The target was a NIPSNAP domain-containing protein from Pseudomonadota.

Target sequence: MKNIIEIRSYQLKPGTGSEFHQLLHEKSLPLLATAGIDVVLATASLQTPDTYMLVRAYQSVLHCEQSQQAFYASDAWQNGPRAAILACIASCNTMVLAADATLIKSLRHHP

Starting antibody Fv, with each chain numbered sequentially: VH: QVQLVQSGAEVKKPGASVKVSCKAFGYSFLFSWLHWVRQAPGQGLEWVGWIIVLNGKTNYAQKFQGRVTMTRDTSISTAYMELSRLRSDDTAVYYCARFSEFNFREEIWGQGTMVTVSS VL: DIQMTQSPSSVSASVGDRVTIACRASESISNLVNWYQQRPGKAPQLLIYAASYLSSGVPSRFSGSGSGTDFTLTINSLQPEDFATYYCQQGFRQSLTFGGGTKLEIK

A model of the two together, with the target as the first chain:
């Protein structure tokens, strides 16, 4: 049962939004899914492709930290999209919020 | 305040071992990666390795494989680097550091621990 | 391992001067280079990450550039507090490597 969401907001290097989007969806998201990490939403801001949101769901704050530590230390990430993804990022901020199944479902299926 | 505080200077003979500690304050030690970097007197910076605090997974520089062991005790928010079969060229200041994963602005270094290896 | 070659190994300059320090990687590392300042007797401090982004609190007189294998750190108007040794460091792989350093002496 997933009780929290992590919201990560990326500020990307100017003009890299489309590249970041493509890398994330084609390389990072499949790896995250294989690692059992539930990506609820991954999309650019409507205001600019260079601001990007990634929302992931977890059972708890501990589960979030454990899952991410394991994933970002993995060979699949390190030898895969890591360098290309990091090259697009200027900065990021993260929030962890309480959530329930209704909120997560709505975010996942939002038109 | 967020900081890393290291153990005091050590003097060792060749062939001995040294264990340097690094205690974390003011942040979540459990969910961090810690790096160890050394600097011989008058020399540049040399990466020794890292440890993932949560699960204890390590990655060591090739030069130190077989001689270095990195561990941690999460109950006291402390990481350790042990270097065995010391040689005179292991004389250096040893730093622990928390490097930022995606927030490159949150890097923190310990004050350093001088390890002197002499006959 | 990725080798990082810095030049020059030392430079002497006056307050107000512009100084440029070069770093070359042995293979392409995209923009994943960091620059550190180390004052005597102190731990290194991060100045620049991802080739060109200033770390928090770093004065705007510092700048970085480059991509691929060739990178530069520039100090546009040297101040007395800029006396230090500067290191580049590749962040492209898990096994980090540092350049040999450039000692900046202020006249």
């Amino acid at each position: 049962m997933k009780n929290i969401i992590e919201i990560r907001s990326y500020q990307l290097k100017p003009g890299t939004g489309s590249e970041f989007h493509q890398l994330l969806h084609e390389k990072s998201l499949p790896l995250l899914a294989t690692a059992g990490i539930d990506v609820v939403l991954a999309t650019a801001s409507l205001q600019t492709p260079d601001t990007y949101m990634l929302v992931r769901a977890y059972q708890s704050v501990l589960h979030c930290e454990q899952s991410q530590q394991a994933f970002y230390a993995s060979d699949a990430w390190q030898n895969g999209p890591r360098a290309a993804i990091l090259a697009c990022i200027a900065s990021c901020n993260t929030m962890v919020l309480a959530a329930d199944a209704t909120l997560i479902k709505s975010l996942r299926h939002h038109p | 305040q967020v900081q890393l505080v290291q153990s005091g200077a050590e003097v060792k003979k060749p062939g001995a071992s040294v264990k340097v500690s690094c205690k974390a304050f003011g942040y979540s030690f459990l969910f961090s990666w810690l790096h160890w970097v050394r600097q011989a007197p008058g020399q540049g910076l040399e990466w020794v390795g890292w440890i993932i605090v949560l699960n204890g997974k390590t990655n060591y520089a090739q030069k130190f494989q077989g001689r270095v062991t990195m561990t941690r005790d999460t109950s006291i928010s402390t990481a350790y680097m042990e270097l065995s079969r010391l040689r005179s060229d292991d004389t250096a200041v040893y730093y622990c550091a928390r490097f930022s994963e995606f927030n490159f602005r949150e890097e923190i270094w310990g004050q350093g621990t001088m390890v002197t290896v002499s006959s | 391992d990725i080798q990082m070659t810095q030049s020059p190994s030392s430079v002497s300059a006056s307050v107000g001067d512009r100084v440029t320090i070069a770093c070359r990687a042995s293979e392409s590392i995209s923009n994943l280079v960091n620059w550190y300042q180390q004052r005597p007797g102190k731990a290194p401090q991060l100045l620049i990450y991802a080739a060109s982004y200033l770390s928090s609190g770093v004065p705007s007189r510092f700048s970085g550039s480059g991509s691929g294998t060739d990178f530069t750190l520039t100090i546009n108007s040297l101040q007395p507090e800029d006396f230090a040794t500067y290191y580049c460091q590749q962040g492209f792989r898990q096994s980090l490597t540092f350049g040999g350093g450039t000692k900046l002496e202020i006249k």

All structures and changes in binding described here were predicted by computer, and none was measured in the lab.

The first variant combined heavy I52->Y with light Q94->K, and predicted affinity decreased sharply. In the starting design, heavy I52 in CDR-H2 had only grazed target Q69 and A73, while light Q94 in CDR-L3 hydrogen-bonded to target Q78. The variant could not be placed reliably on the target. Crowding by the tyrosine and loss of the hydrogen bond were both plausible causes.

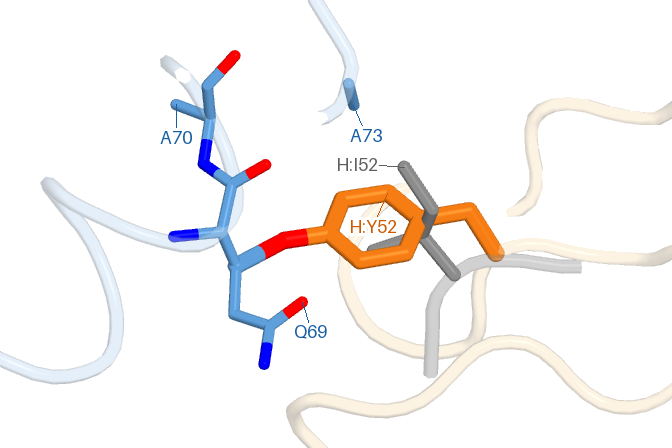
Heavy I52->Y, with the old side chain in gray, the new one in orange and target Q69, A70 and A73 in blue. In every panel, a dashed line is a polar contact in that particular model; the description keeps to bonds found in a majority of the models.

Light F92->W, in CDR-L3, came out behind the starting design in the prediction. Both residues rested against target A83 and hydrogen-bonded to target R82 through their backbone. The larger indole may have been harder to accommodate, but the contacts did not explain the loss.

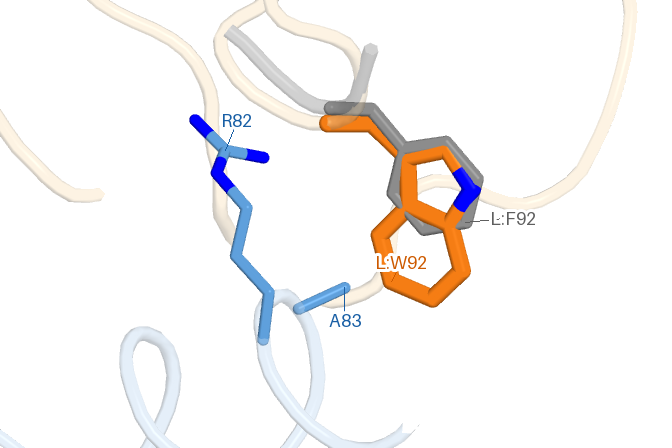
Light F92->W beside target R82 and A83.

Pairing heavy I52->N with heavy N103->I was predicted to weaken binding greatly. Both original residues had made only glancing contact, heavy I52 with target Q69 and A73, and heavy N103 in CDR-H3 with target C92. One site became polar and the other hydrophobic, but with no dependable model of the complex, neither substitution could be singled out.

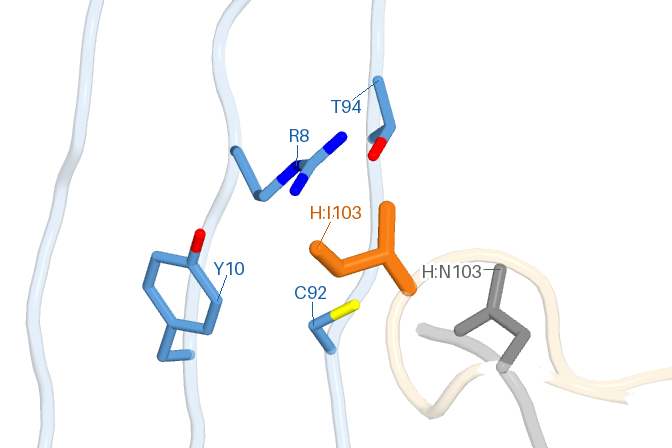
Heavy N103->I, overlaid on the earlier design's pose, near target R8, Y10, C92 and T94.

With light Y53->E, in CDR-L2, predicted affinity increased, and this variant became the incumbent, the best design so far. The tyrosine had lain against target K13 and A90. Glutamate kept both contacts and added a salt bridge to K13, which also gained hydrogen bonds from light S52 and the backbone of light A50. Giving the positively charged lysine an acidic partner probably accounted for the gain.

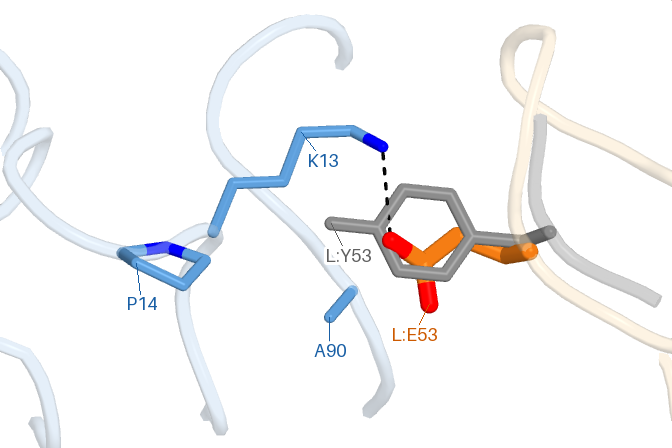
Light Y53->E with target K13, P14 and A90.

Heavy V53->P, in CDR-H2, left predicted affinity about level with the incumbent's and was not kept. Neither valine nor the more rigid proline touched the target consistently. Other contacts shifted: among them, the backbone of heavy L30 gained a hydrogen bond to target Q69, while heavy F102 lost contact with target Y72. These changes may have offset one another.

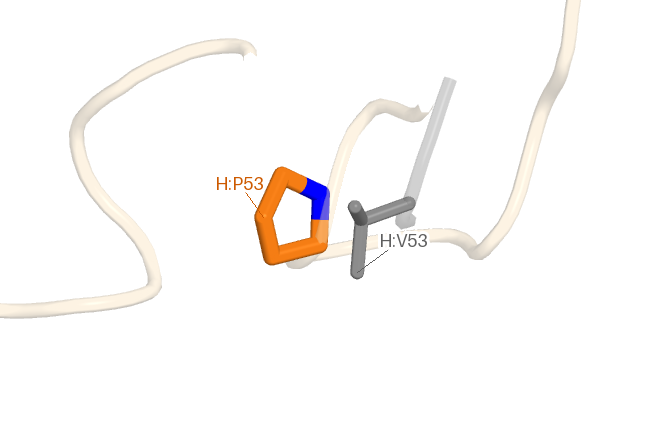
Heavy V53->P, with no target residue close enough to draw.

The light L32->M variant, altered in CDR-L1, fell far behind in the prediction. Leucine had nestled against A83 and L86, a hydrophobic patch on a target helix, and the methionine variant yielded no trustworthy pose. Methionine is also hydrophobic, but longer and more flexible, which suggested that the patch depended on leucine's compact, branched shape.

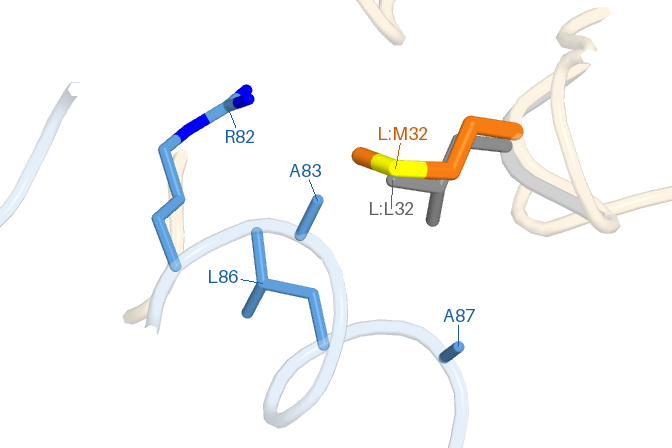
Light L32->M near target R82, A83, L86 and A87.

Heavy F31->T, in CDR-H1, was predicted to strengthen binding, and it joined light E53 in the incumbent. Phenylalanine had touched target L62, E65 and Q66, whereas threonine touched only E65 in this model. A small polar side chain may have suited this largely polar stretch of helix better than an aromatic ring, even though it covered less of it.

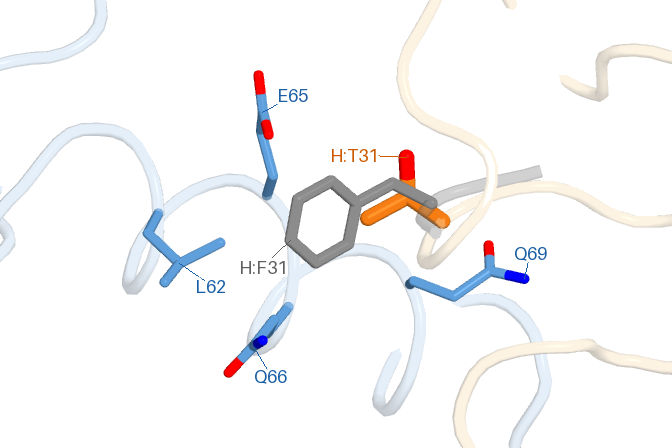
Heavy F31->T facing target L62, E65, Q66 and Q69.

A variant carrying heavy I52->A and light E53->Y came out behind the incumbent in the prediction. Heavy I52 had been resting on target Q69 and A73, and alanine reached only Q69. The restored light Y53 still touched target K13 and A90, but the salt bridge disappeared, as did the hydrogen bond from light S52 to K13. New contacts from heavy L30, S32 and W33 to target Q69 did not make up the difference. The result fitted the earlier benefit of glutamate, although the alanine could also have contributed.

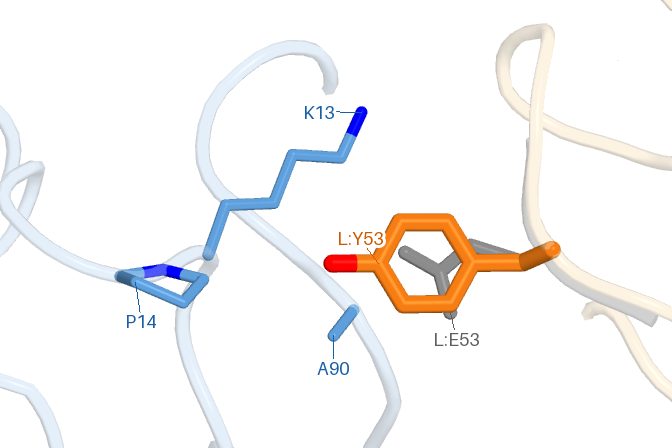
Light E53->Y beside target K13, P14 and A90.

When heavy K57->R and light L32->H were made together, predicted affinity decreased steeply. Heavy K57 in CDR-H2 had formed a salt bridge with target D75, and light L32 had covered target A83 and L86. The new complex was too uncertain to read contacts from. Arginine preserves the positive charge, whereas histidine brings a polar ring to a hydrophobic site, so the light substitution seemed the likelier cause, though it was not tested alone.

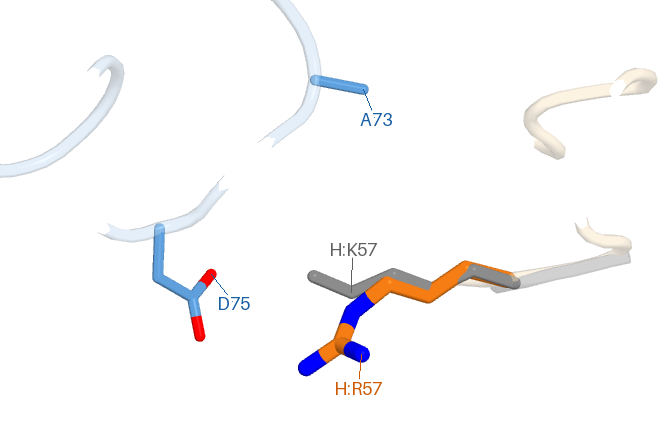
Heavy K57->R, superimposed on the earlier design's pose, with target A73 and D75.

Heavy N55->V made no appreciable difference to predicted binding, so the incumbent stayed. This CDR-H2 position had no lasting contact with the target as either polar asparagine or hydrophobic valine, which probably explained its tolerance. A hydrogen bond appeared between the backbone of heavy T31 and target Q69, without evident benefit.

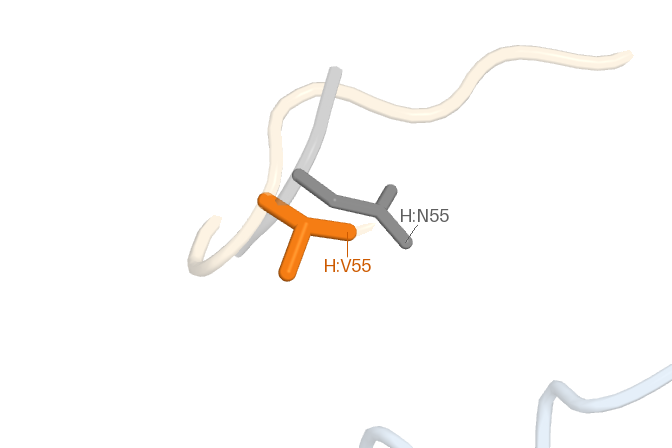
Heavy N55->V, with no target residue near enough to show.

On its own, heavy I52->Y was predicted to weaken binding severely. Tyrosine retained isoleucine's contacts with target Q69 and A73 and even added a hydrogen bond to the backbone of Q69, so the contacts alone gave no reason for the drop. One possibility was that the large ring fitted poorly between CDR-H2 and the target helix.

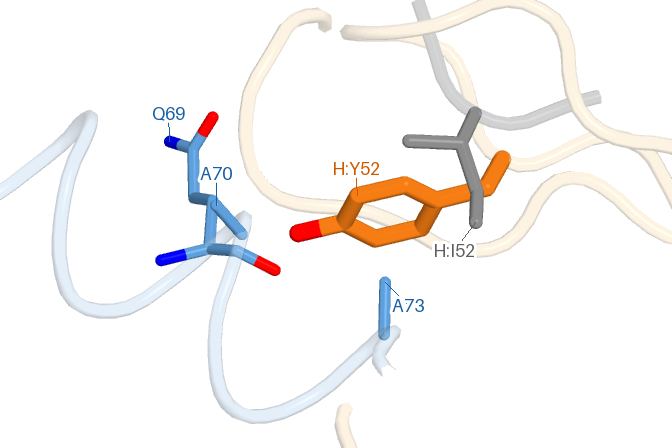
Heavy I52->Y next to target Q69, A70 and A73.

Heavy L54->G, also in CDR-H2, roughly tied with the incumbent in the prediction and was not carried forward. Leucine had leaned on target Q66 and Q69. Glycine gave up that packing, but its backbone hydrogen-bonded to Q69, as did the backbones of heavy T31 and S32. These polar contacts may have compensated for the missing side chain.

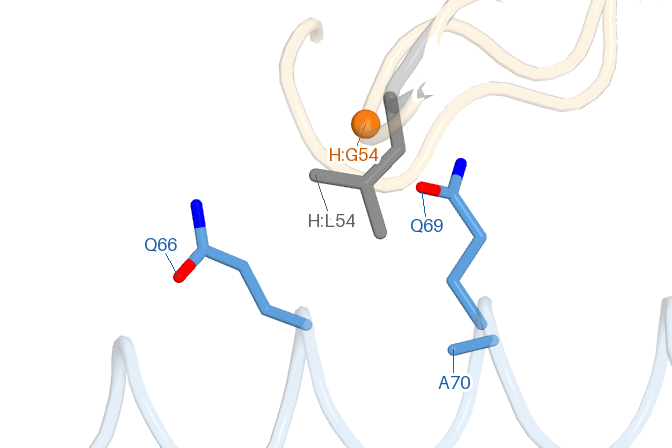
Heavy L54->G with target Q66, Q69 and A70.

Light S52->D together with light F92->Y came out ahead in the prediction, and both entered the incumbent. In CDR-L2, aspartate replaced serine's hydrogen bond to target K13 with a salt bridge, giving the lysine a second acidic partner alongside light E53. Light Y92 behaved as the phenylalanine had, touching target A83 and hydrogen-bonding to target R82 through its backbone. The added charge pair was the more visible change, but either substitution could have supplied the gain.

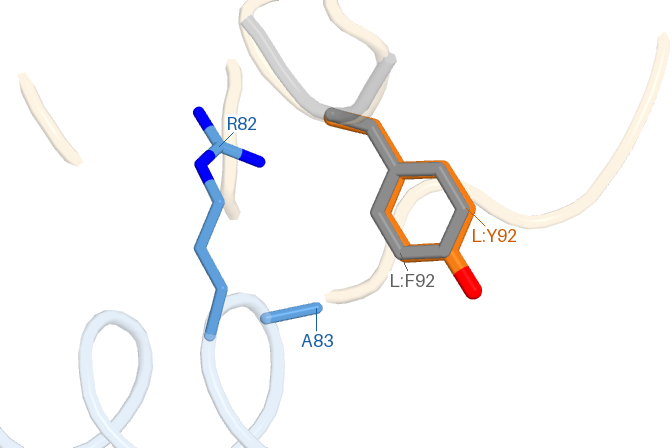
Light F92->Y alongside target R82 and A83.

Heavy I52->Y was then made in the new incumbent, and predicted affinity again decreased by a wide margin. Isoleucine had touched target A73 here, while tyrosine reached both Q69 and A73, and heavy E101 gained a hydrogen bond to target Q78. Once more, extra contacts accompanied a much poorer result, perhaps because the ring was the wrong shape for the site.

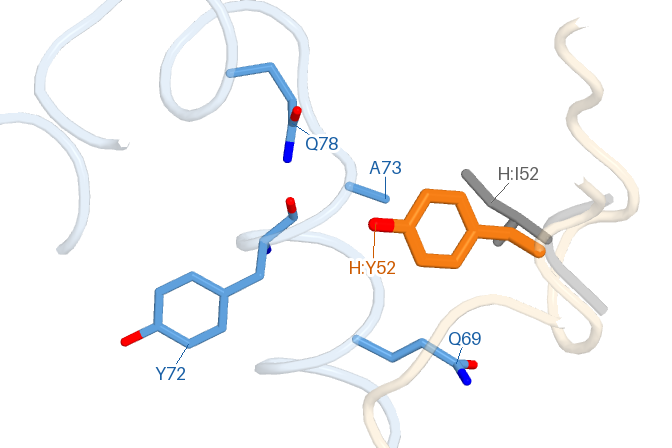
Heavy I52->Y among target Q69, Y72, A73 and Q78.

With heavy T31->Y, binding was predicted to weaken. Threonine contacted target E65, Q66 and Q69 in the incumbent, and tyrosine kept these while extending to target L62, as the original phenylalanine had. Both aromatic residues therefore trailed threonine, supporting the inference that a small side chain mattered more here than reaching L62.

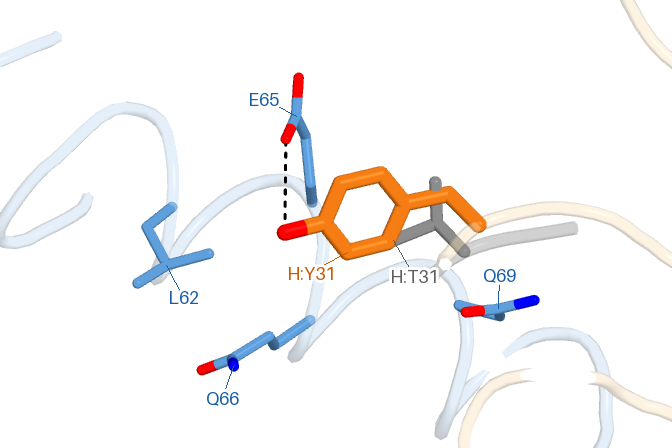
Heavy T31->Y opposite target L62, E65, Q66 and Q69.

The best design overall carried heavy F31->T with light S52->D, Y53->E and F92->Y. It came out far ahead of the starting design in the prediction, and its interface was modelled with confidence.

Final sequence: VH: QVQLVQSGAEVKKPGASVKVSCKAFGYSFLTSWLHWVRQAPGQGLEWVGWIIVLNGKTNYAQKFQGRVTMTRDTSISTAYMELSRLRSDDTAVYYCARFSEFNFREEIWGQGTMVTVSS VL: DIQMTQSPSSVSASVGDRVTIACRASESISNLVNWYQQRPGKAPQLLIYAADELSSGVPSRFSGSGSGTDFTLTINSLQPEDFATYYCQQGYRQSLTFGGGTKLEIK

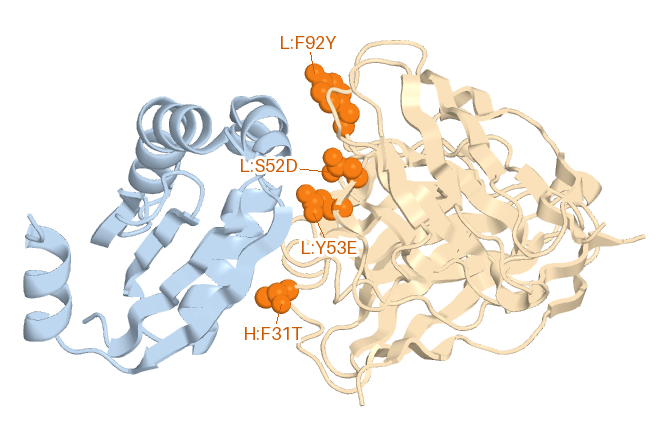
The whole final complex, with the target in pale blue, the binder in pale orange and the side chains that differ from the start as orange spheres.

Against this target, the predictions favored acidic side chains facing target K13: glutamate at light 53 most clearly, and possibly aspartate at light 52, which was tested only alongside light Y92. They also favored small, polar threonine over an aromatic ring at heavy 31, and keeping the branched hydrophobic residues light L32, against target A83 and L86, and heavy I52, against target A73.

The rest of the modelled interface relied largely on residues that were never varied alone. Heavy F102 sat against target Y72, W77, L86 and I89, and heavy W33 against target A73. Heavy K57 and E101 formed salt bridges with target D75 and R82, respectively, while light N31, Y49, G91 and Q94 supplied hydrogen bonds. Heavy 53, 54 and 55 each tolerated a substitution without gain. The predictions argued against tyrosine at heavy 52 and methionine at light 32 above all, and less strongly against tryptophan at light 92 and phenylalanine or tyrosine at heavy 31. On the whole, they favored matched charges and compact side chains over added bulk, even where that bulk touched more of the target.